Nanobody variants against a Pseudomonas DUF5629 domain-containing protein

Target, a DUF5629 domain-containing protein from an unclassified Pseudomonas: MTQTLLTTIPTSDMLVIDGLYTFDFRLEDQHLHITTTEGREEKRWNFDLQQLQAATFDEASQSWTLTDGTGEHRLVCMNGATGNNNDEDEADDDA

Starting nanobody, numbered sequentially along the chain: QVQLQESGGGLVQAGGSLRLSCAASGNTDGIRISGWYRQAPGKEREFVASIFRSGNLEYADSVKGRFTISRDNAKNTVYLQMNSLKPEDTAVYYCAVRARVSPYSDRAEAYWGQGTQVTVSS

Modelled complex:
């Protein structure tokens, strides 16, 4: 219940916004900026604090719904610590 | 702050295999996730595979069971093993990472390689 998008984004390593995967996002001064490349054009989404606070989480789809000036968007936040077989890889090992 | 160099692309027959490499330099300790994207002529760039710092993996549905992403931390290199290649896999493949902007910052940004061409002939 206390999960919020503001607390989720800082631990996220990849976002999927409207079905588009991206590594290129930042949360600065309580604004979320997301960028993807699509063809030869860069797509951008920007959300202010009020829009982020209004985001709702759908437990069934494990995704957030939030809005900006262009409409409603679906956001999936992914990190490497969730739900997989090995949550701590020995990436430092030379083997 | 991270520089990426792809290699291993080329021409291969359908059903064949290629292994792509992405060597990282710079602030490689700050890398949180590494991955591959591809862009075919006239199409949008699409996600292929990623490996999180934890070792967890993510694949696009179109490549599951055929492609394998892996990592060699001693060489700061990420690999994409591509098996059972199809003509539809023809694209420029880009390596990308999300990494901290400095050793002391919580901010992270995306860094991209220049791309390597993979061509699969029928």
């Amino acid at each position: 219940m206390t999960q919020t998008l503001l607390t989720t984004i800082p631990t996220s390593d990849m976002l999927v916004i409207d079905g588009l995967y991206t590594f290129d996002f930042r949360l600065e001064d309580q604004h979320l900026h997301i960028t993807t490349t699509e063809g030869r054009e860069e797509k951008r989404w920007n959300f202010d604090l009020q829009q982020l606070q209004a985001a709702t989480f759908d437990e069934a789809s494990q995704s957030w719904t939030l809005t900006d000036g262009t409409g409603e968007h679906r956001l999936v936040c992914m990190n490497g610590a969730t739900g997989n077989n090995n949550d701590e890889d020995e990436a430092d090992d030379d083997a | 702050q991270v520089q990426l160099q792809e290699s291993g692309g080329g021409l291969v027959q359908a059903g064949g295999s290629l292994r792509l490499s992405c060597a990282a330099s710079g602030n490689t300790d700050g890398i949180r996730i590494s991955g591959w994207y591809r862009q075919a002529p006239g199409k949008e760039r699409e996600f292929v595979a990623s490996i999180f710092r934890s070792g967890n993996l993510e694949y696009a549905d179109s490549v599951k069971g055929r492609f394998t992403i892996s990592r060699d931390n001693a060489k700061n290199t990420v690999y994409l093993q591509m098996n059972s290649l199809k003509p539809e896999d023809t694209a420029v493949y880009y390596c990308a990472v999300r990494a901290r902007v400095s050793p002391y910052s919580d901010r992270a940004e995306a860094y991209w390689g220049q791309g390597t061409q993979v061509t699969v002939s029928s």

All structures and binding outcomes here came from computational prediction, and none was measured.

Variant 1. Ser34Pro + Arg107Ile was made in the starting nanobody, the initial working design. Ser34 in CDR1 had grazed target Phe23, and Arg107 in CDR3 had formed a salt bridge with target Glu28. Predicted binding under these changes was severely impaired, and they were dropped. The binder could not be placed reliably, leaving no new contacts to read. Proline removes a backbone hydrogen-bond donor and may have distorted CDR1, but the pair did not separate that from the change at 107.

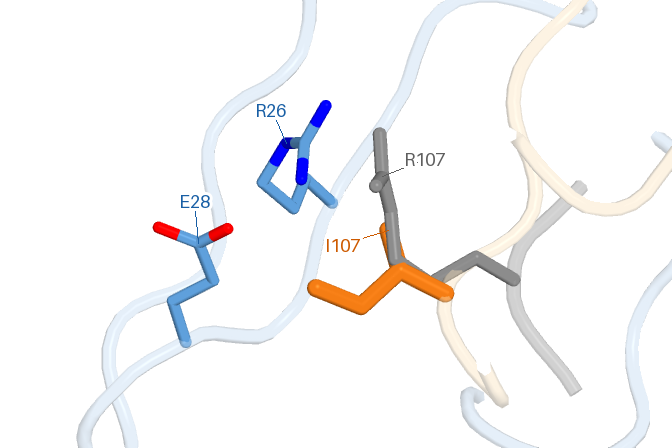
Arg107Ile with target Arg26 and Glu28, showing the old side chain in gray, the new one in orange and target residues in blue. Only one of the repeated predictions is pictured each time, with dashes for its possible hydrogen bonds; a bond that most other predictions lack is treated as absent in the text.

Variant 2. Ser54Lys + Leu57Tyr altered CDR2. Ser54 had rested on target Gly80 and hydrogen-bonded to its backbone, while Leu57 had no consistent partner. When binding was examined, the prediction was near parity with the working design, which was retained. Lys54 only brushed target Gly80 and Asp89, Tyr57 lay against target Asn85, and binder Arg107 lost its salt bridge. The new tyrosine contact may have offset what was lost.

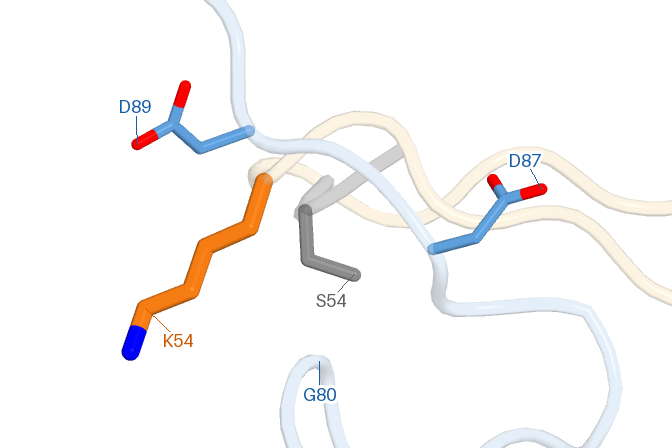
Ser54Lys with target Gly80, Asp87 and Asp89.

Variant 3. Arg107Glu reversed the charge of the binder residue paired with target Glu28. Carrying this change, the modelled complex appeared about as stable as the working design, and arginine stayed. Glu107 sat near the likewise negative target Glu28. Since trading attraction for repulsion made so little difference, the salt bridge probably contributed little, which made proline the likelier cause of the loss in variant 1.

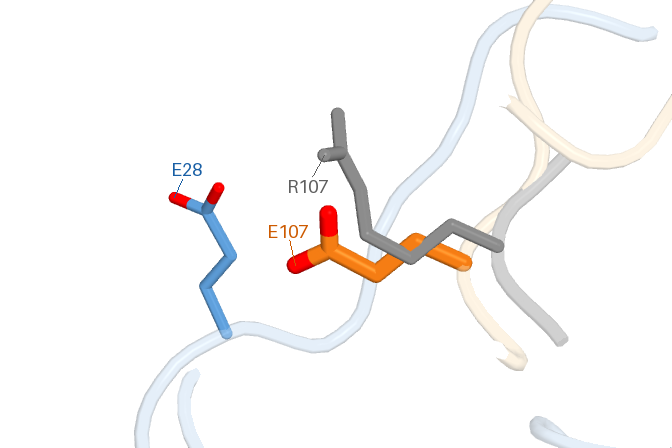
Arg107Glu with target Glu28.

Variant 4. Gly35Ser + Asn56Trp enlarged two binder residues. Gly35 in CDR1 had just reached target Phe23, and Asn56 in CDR2 had skimmed target Gly80, Ala81, Asn84, Asn85 and Asp87. Given these changes, the nanobody was expected to bind worse, and neither was kept. Ser35 pressed against target Phe23, while Trp56 only grazed target Gly80. Binder Arg32 gained packing with target Asp13, but in CDR3 Ala96 came off target Phe23, Ala110 came off target Asp24, and Arg98 lost its hydrogen bond to the target Phe25 backbone. Added bulk at 35 may have pushed the target away from CDR3, though the tryptophan could not be excluded.

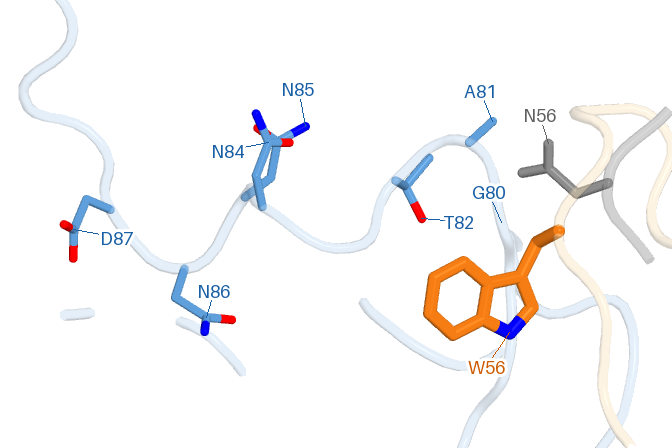
Asn56Trp with target Gly80, Ala81, Thr82 and Asn84 through Asp87.

Variant 5. Ser34Ala removed the hydroxyl from a CDR1 residue that had lightly touched target Phe23. Computed binding under this change was essentially preserved, and the working design stood. Ala34 made the same faint contact. The hydroxyl seemed dispensable, consistent with proline having disturbed the backbone at this position.

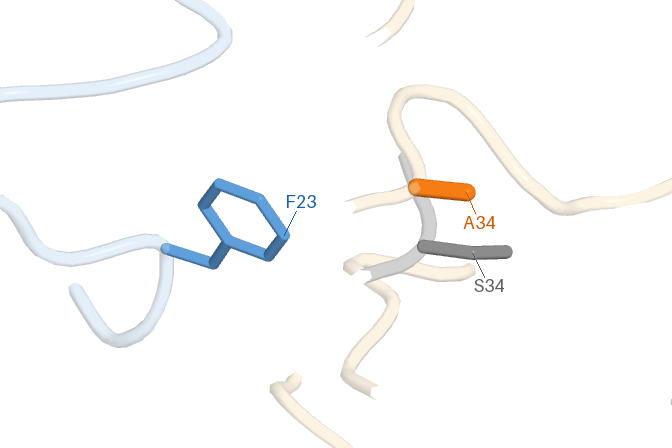
Ser34Ala with target Phe23.

Variant 6. Ile33Lys + Asn56Gln changed CDR1 and CDR2. Ile33 had nestled against target Asp13, Met14 and Phe23, whereas Asn56 had only glancing contacts around target Gly80. The predicted result for binding was a large loss relative to the working design, and the pair was discarded. No dependable binding arrangement emerged. Placing a charge against the nonpolar methionine and phenylalanine was a plausible cause, although the lysine was not tested alone.

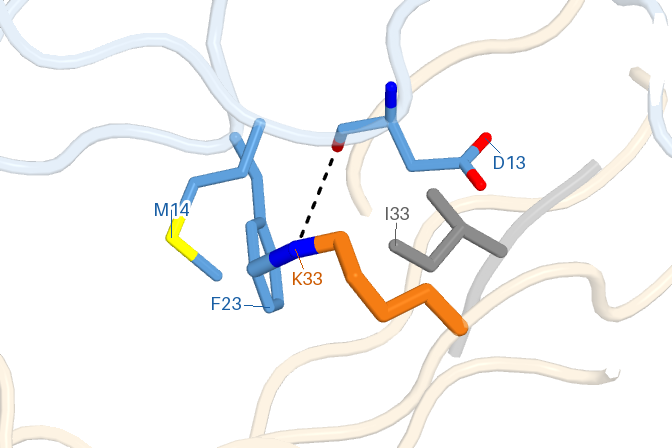
Ile33Lys with target Asp13, Met14 and Phe23.

Variant 7. Asn56Arg replaced the CDR2 asparagine that had loosely bordered target Gly80, Ala81 and several residues beyond them. With this change, the computed complex appeared more stable, and the variant became the working design. Arg56 hydrogen-bonded to the backbone of target Asn79 and lay against target Gly80. Arginine's reach and hydrogen-bond donors probably turned a loose approach to this loop into a defined contact.

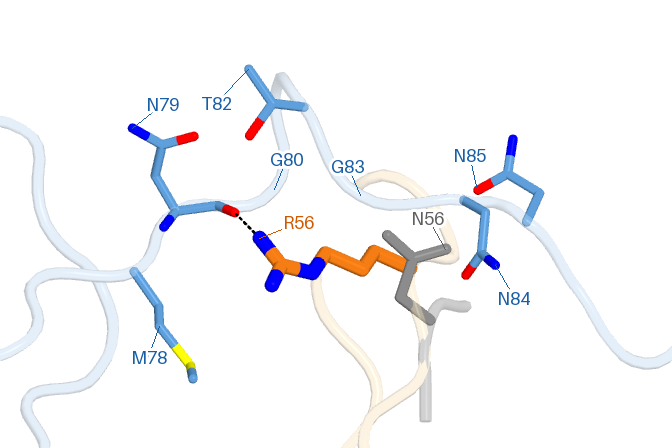
Asn56Arg with target Met78, Asn79, Gly80 and Thr82 through Asn85.

Variant 8. Arg107Tyr replaced a CDR3 side chain that had paired with target Glu28 but also sat near the positive target Arg26. Given tyrosine, the nanobody was predicted to bind much as before, and the change was not adopted. Tyr107 made only slight contact with target Leu27. The salt bridge again seemed expendable, perhaps because the neighbouring repulsion had cancelled part of its benefit.

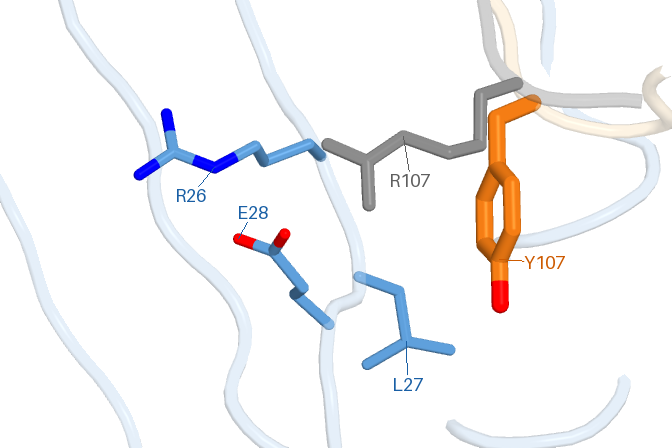
Arg107Tyr with target Arg26, Leu27 and Glu28.

Variant 9. Gly55Thr + Ala110Leu added bulk in two loops. Gly55 in CDR2 had no lasting target contact, and Ala110 in CDR3 had fitted against target Phe23 and Asp24. Modelled binding under the pair was greatly impaired, and it was set aside. Thr55 found no steady partner either, and Leu110 packed against target Phe23 but not Asp24. Leucine may have been too large for the site, or CDR2 may have needed glycine's backbone freedom. The contacts alone did not explain so large a loss.

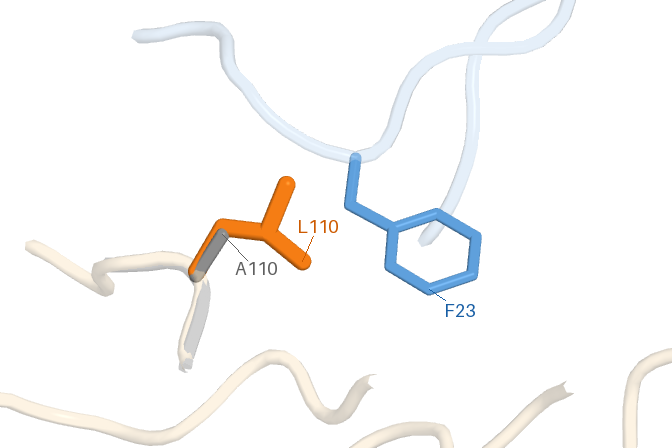
Ala110Leu with target Phe23, the old binder laid onto the new pose.

Variant 10. Ile33Phe + Ser50Arg changed two binder residues facing one patch. Ile33 had contacted target Asp13, Met14 and Phe23, and Ser50 in CDR2 had grazed the latter two. When binding was assessed, the prediction was a heavy loss against the working design, which stayed in place. The complex had no trustworthy geometry. Either the aromatic ring or the long, charged arginine could have overcrowded this largely nonpolar patch.

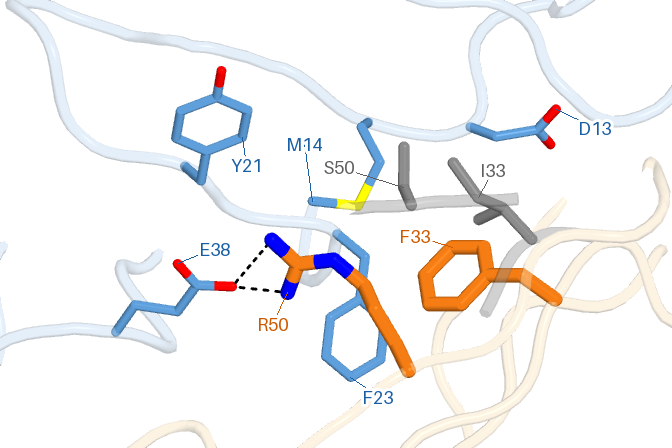
Ile33Phe + Ser50Arg with target Asp13, Met14, Tyr21, Phe23 and Glu38.

Variant 11. Ile33His + Ser34Thr altered neighbours in CDR1. Ile33 had sat against target Asp13, Met14 and Phe23, with Ser34 at the edge of that phenylalanine. Carrying both changes, the modelled complex appeared far less stable than the working design, and they were rejected. The binder's position was again uncertain. Histidine's polar, flat ring probably substituted poorly for a branched aliphatic side chain, though threonine may have contributed.

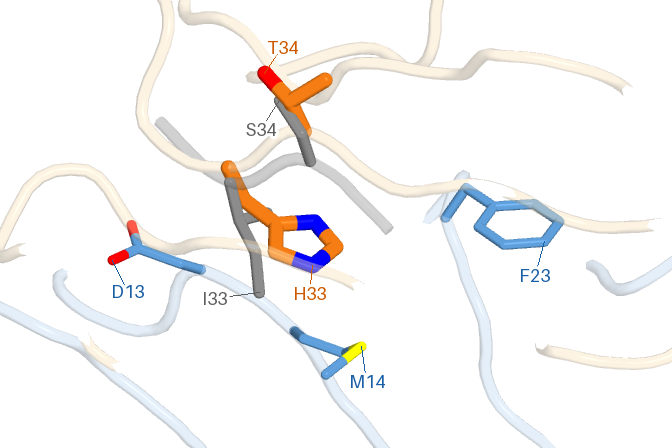
Ile33His + Ser34Thr with target Asp13, Met14 and Phe23.

Variant 12. Asp29Ser + Arg56Asn combined a CDR1 change with a return to the original residue at 56. Asp29 had no regular target contact, while Arg56 had engaged target Gly80 and the backbone of target Asn79. Given this pair, the nanobody was expected to bind worse, so the working design was unchanged. Ser29 made no steady contact, and Asn56 scarcely reached target Asn79. Losing the arginine's contacts was the likely cause, mirroring variant 7.

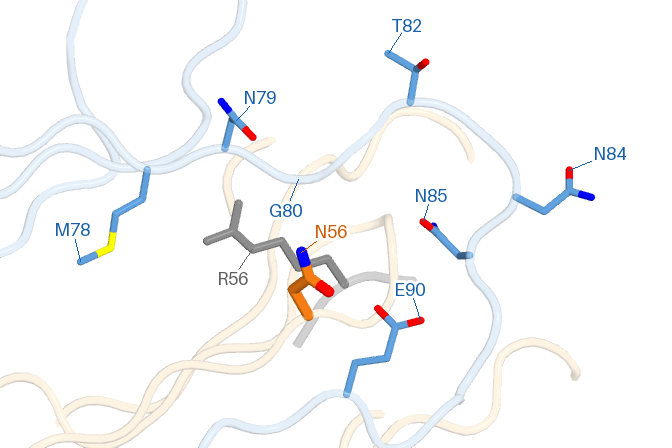
Arg56Asn with target residues including Met78, Asn79 and Gly80.

Variant 13. Arg56Asp + Arg107Glu made two binder arginines acidic. Arg56 had held the target loop at Asn79 and Gly80, and Arg107 had lain near target Arg26 while bridging to target Glu28. Predicted binding under the double change was impaired, and it was not carried forward. Asp56 had no stable target contact, and Glu107 faced the like charge of target Glu28. Because Arg107Glu had been tolerated earlier, position 56 was the stronger suspect.

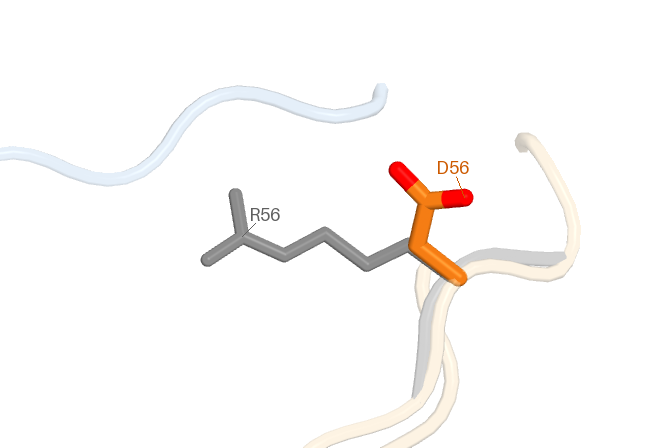
Arg56Asp, the old binder laid onto the new pose, with no target residue near enough to draw.

Variant 14. Arg56Asp alone replaced the side chain that had hydrogen-bonded to target Asn79 and leaned on target Gly80. The computed result for binding was a loss relative to the working design, and arginine was retained. Asp56 again found no consistent partner, so this change sufficed for a loss without Arg107Glu. Aspartate is short and cannot ordinarily donate a side-chain hydrogen bond, which probably left the target backbone unengaged.

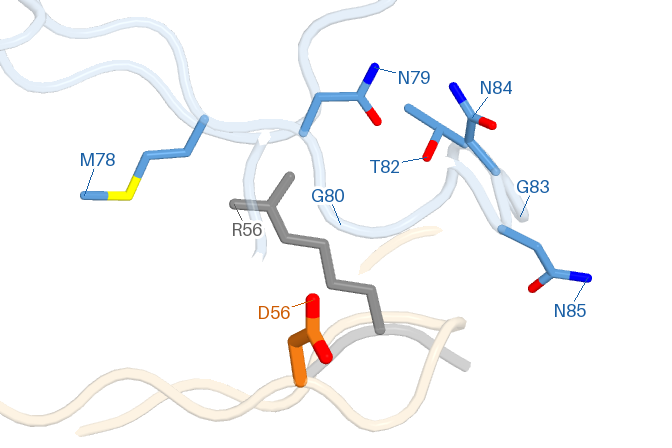
Arg56Asp with target Met78, Asn79, Gly80 and Thr82 through Asn85.

Variant 15. Ile33Leu + Ser54Arg changed CDR1 and CDR2. Ile33 had packed against target Asp13, Met14 and Phe23, and Ser54 had touched target Gly80 and bonded to its backbone. With these changes, the predicted complex appeared less stable than the working design, and both were dropped. Leu33 kept the same partners. Arg54 lay along target Gly80, Ala81 and Asp93 and hydrogen-bonded to the target backbone at Asn84 and Asp87. The binder shifted, its Tyr37 gaining a hydrogen bond to the target Tyr21 backbone and its Arg56 losing the packing with target Gly80. The new arginine may have drawn CDR2 out of position, or leucine's shape may have fitted less well.

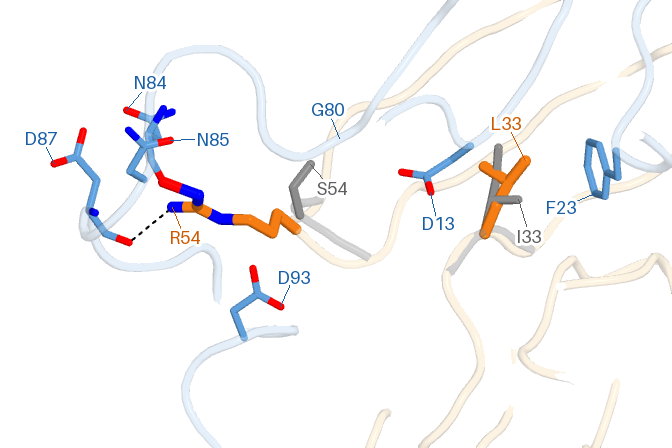
Ile33Leu + Ser54Arg with target residues including Asp13, Phe23, Gly80, Asn84 and Asp87, the old binder laid onto the new pose.

Variant 16. Ser54Gln + Glu58Val altered two CDR2 residues. Ser54 had met target Gly80 through packing and a backbone hydrogen bond, and Glu58 had rested against target Met78. Given these changes, the nanobody was predicted to bind better, and it became the working design. Gln54 stayed against target Gly80 without the hydrogen bond, and Val58 packed against target Met14. Exchanging a carboxylate for a nonpolar side chain beside the methionines plausibly helped, but neither change was isolated.

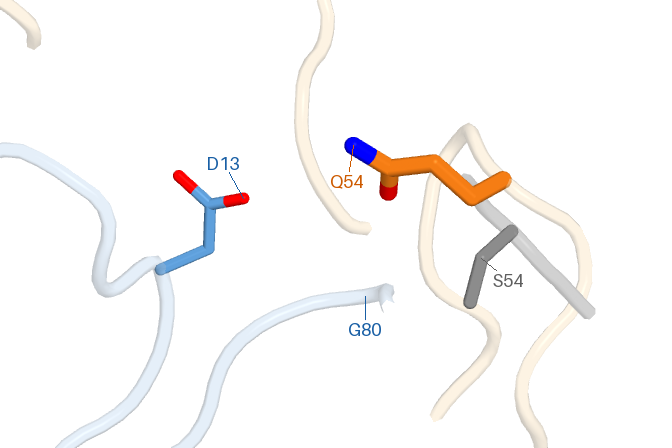
Ser54Gln with target Asp13 and Gly80.

Variant 17. Asp29Phe + Ala108Phe introduced two aromatic rings. Asp29 in CDR1 had no persistent target contact, and Ala108 in CDR3 had brushed target Phe25. Computed binding under the pair was improved, and both changes entered the working design. Phe29 still had no steady partner, and Phe108 still only brushed target Phe25. The contacts did not explain the gain, although an effect on loop conformation was possible.

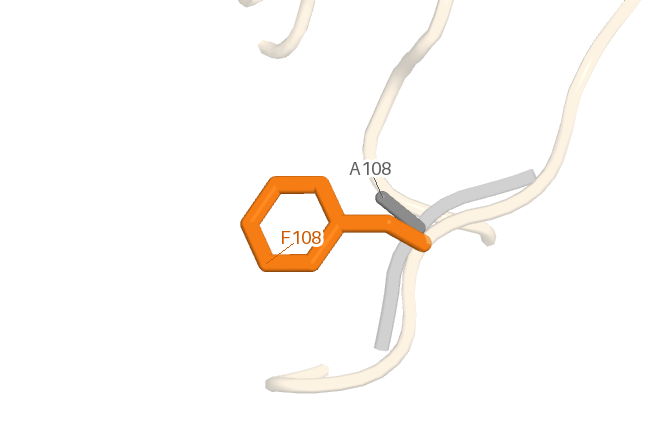
Ala108Phe, with no target residue near enough to draw.

Variant 17 was the best design overall, carrying Asp29Phe + Ser54Gln + Asn56Arg + Glu58Val + Ala108Phe. It was predicted to bind far better than the starting nanobody, with a confidently modelled interface.

Final design: QVQLQESGGGLVQAGGSLRLSCAASGNTFGIRISGWYRQAPGKEREFVASIFRQGRLVYADSVKGRFTISRDNAKNTVYLQMNSLKPEDTAVYYCAVRARVSPYSDRFEAYWGQGTQVTVSS

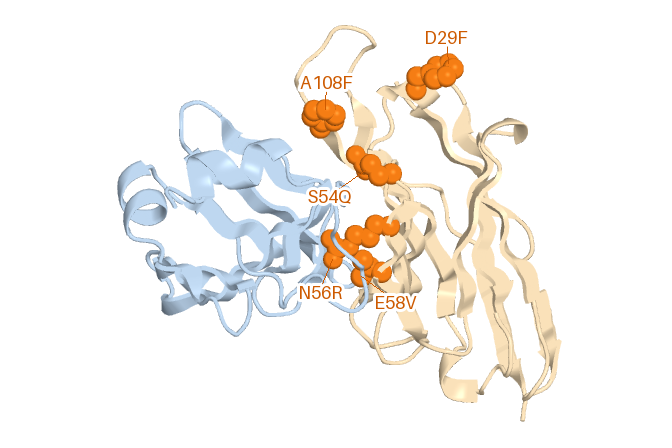
The whole final complex, with the target in pale blue, the binder in pale orange and side chains that differ from the start as orange spheres.

The predictions favored a binder that covered target Met14, Tyr21, Phe23 and Met78 with closely fitting, mostly nonpolar side chains. Binder Ile33, Phe52, Val58, Ala96 and Ala110 supplied these, together with framework Tyr37 and Phe47. Polar contacts completed the site: binder Arg32 formed a salt bridge with target Asp13, binder Tyr37 bonded to the target backbone at Tyr21, and binder Arg98 did so at Phe23 and Phe25. Of these positions, only 33, 58 and 110 were varied. Every replacement of Ile33 lost ground, although each came with a second change.

At the target's Asn79 and Gly80 loop, the predictions favored a long hydrogen-bond donor at binder position 56, where arginine was the only single change to give a gain. Binder Gln54 with Val58, and Phe29 with Phe108, were favored as pairs. Binder position 107 tolerated glutamate or tyrosine, and position 34 tolerated alanine.

The predictions disfavored giving up binder Arg56 for aspartate or asparagine. On the weaker evidence of paired changes, they also disfavored proline at 34, arginine at 54, and added bulk at the small binder residues Ser34, Gly35, Ser50, Gly55 and Ala110. Extra contacts brought no predicted advantage where they came with a shifted binder or with CDR3 losing its hold around target Phe23.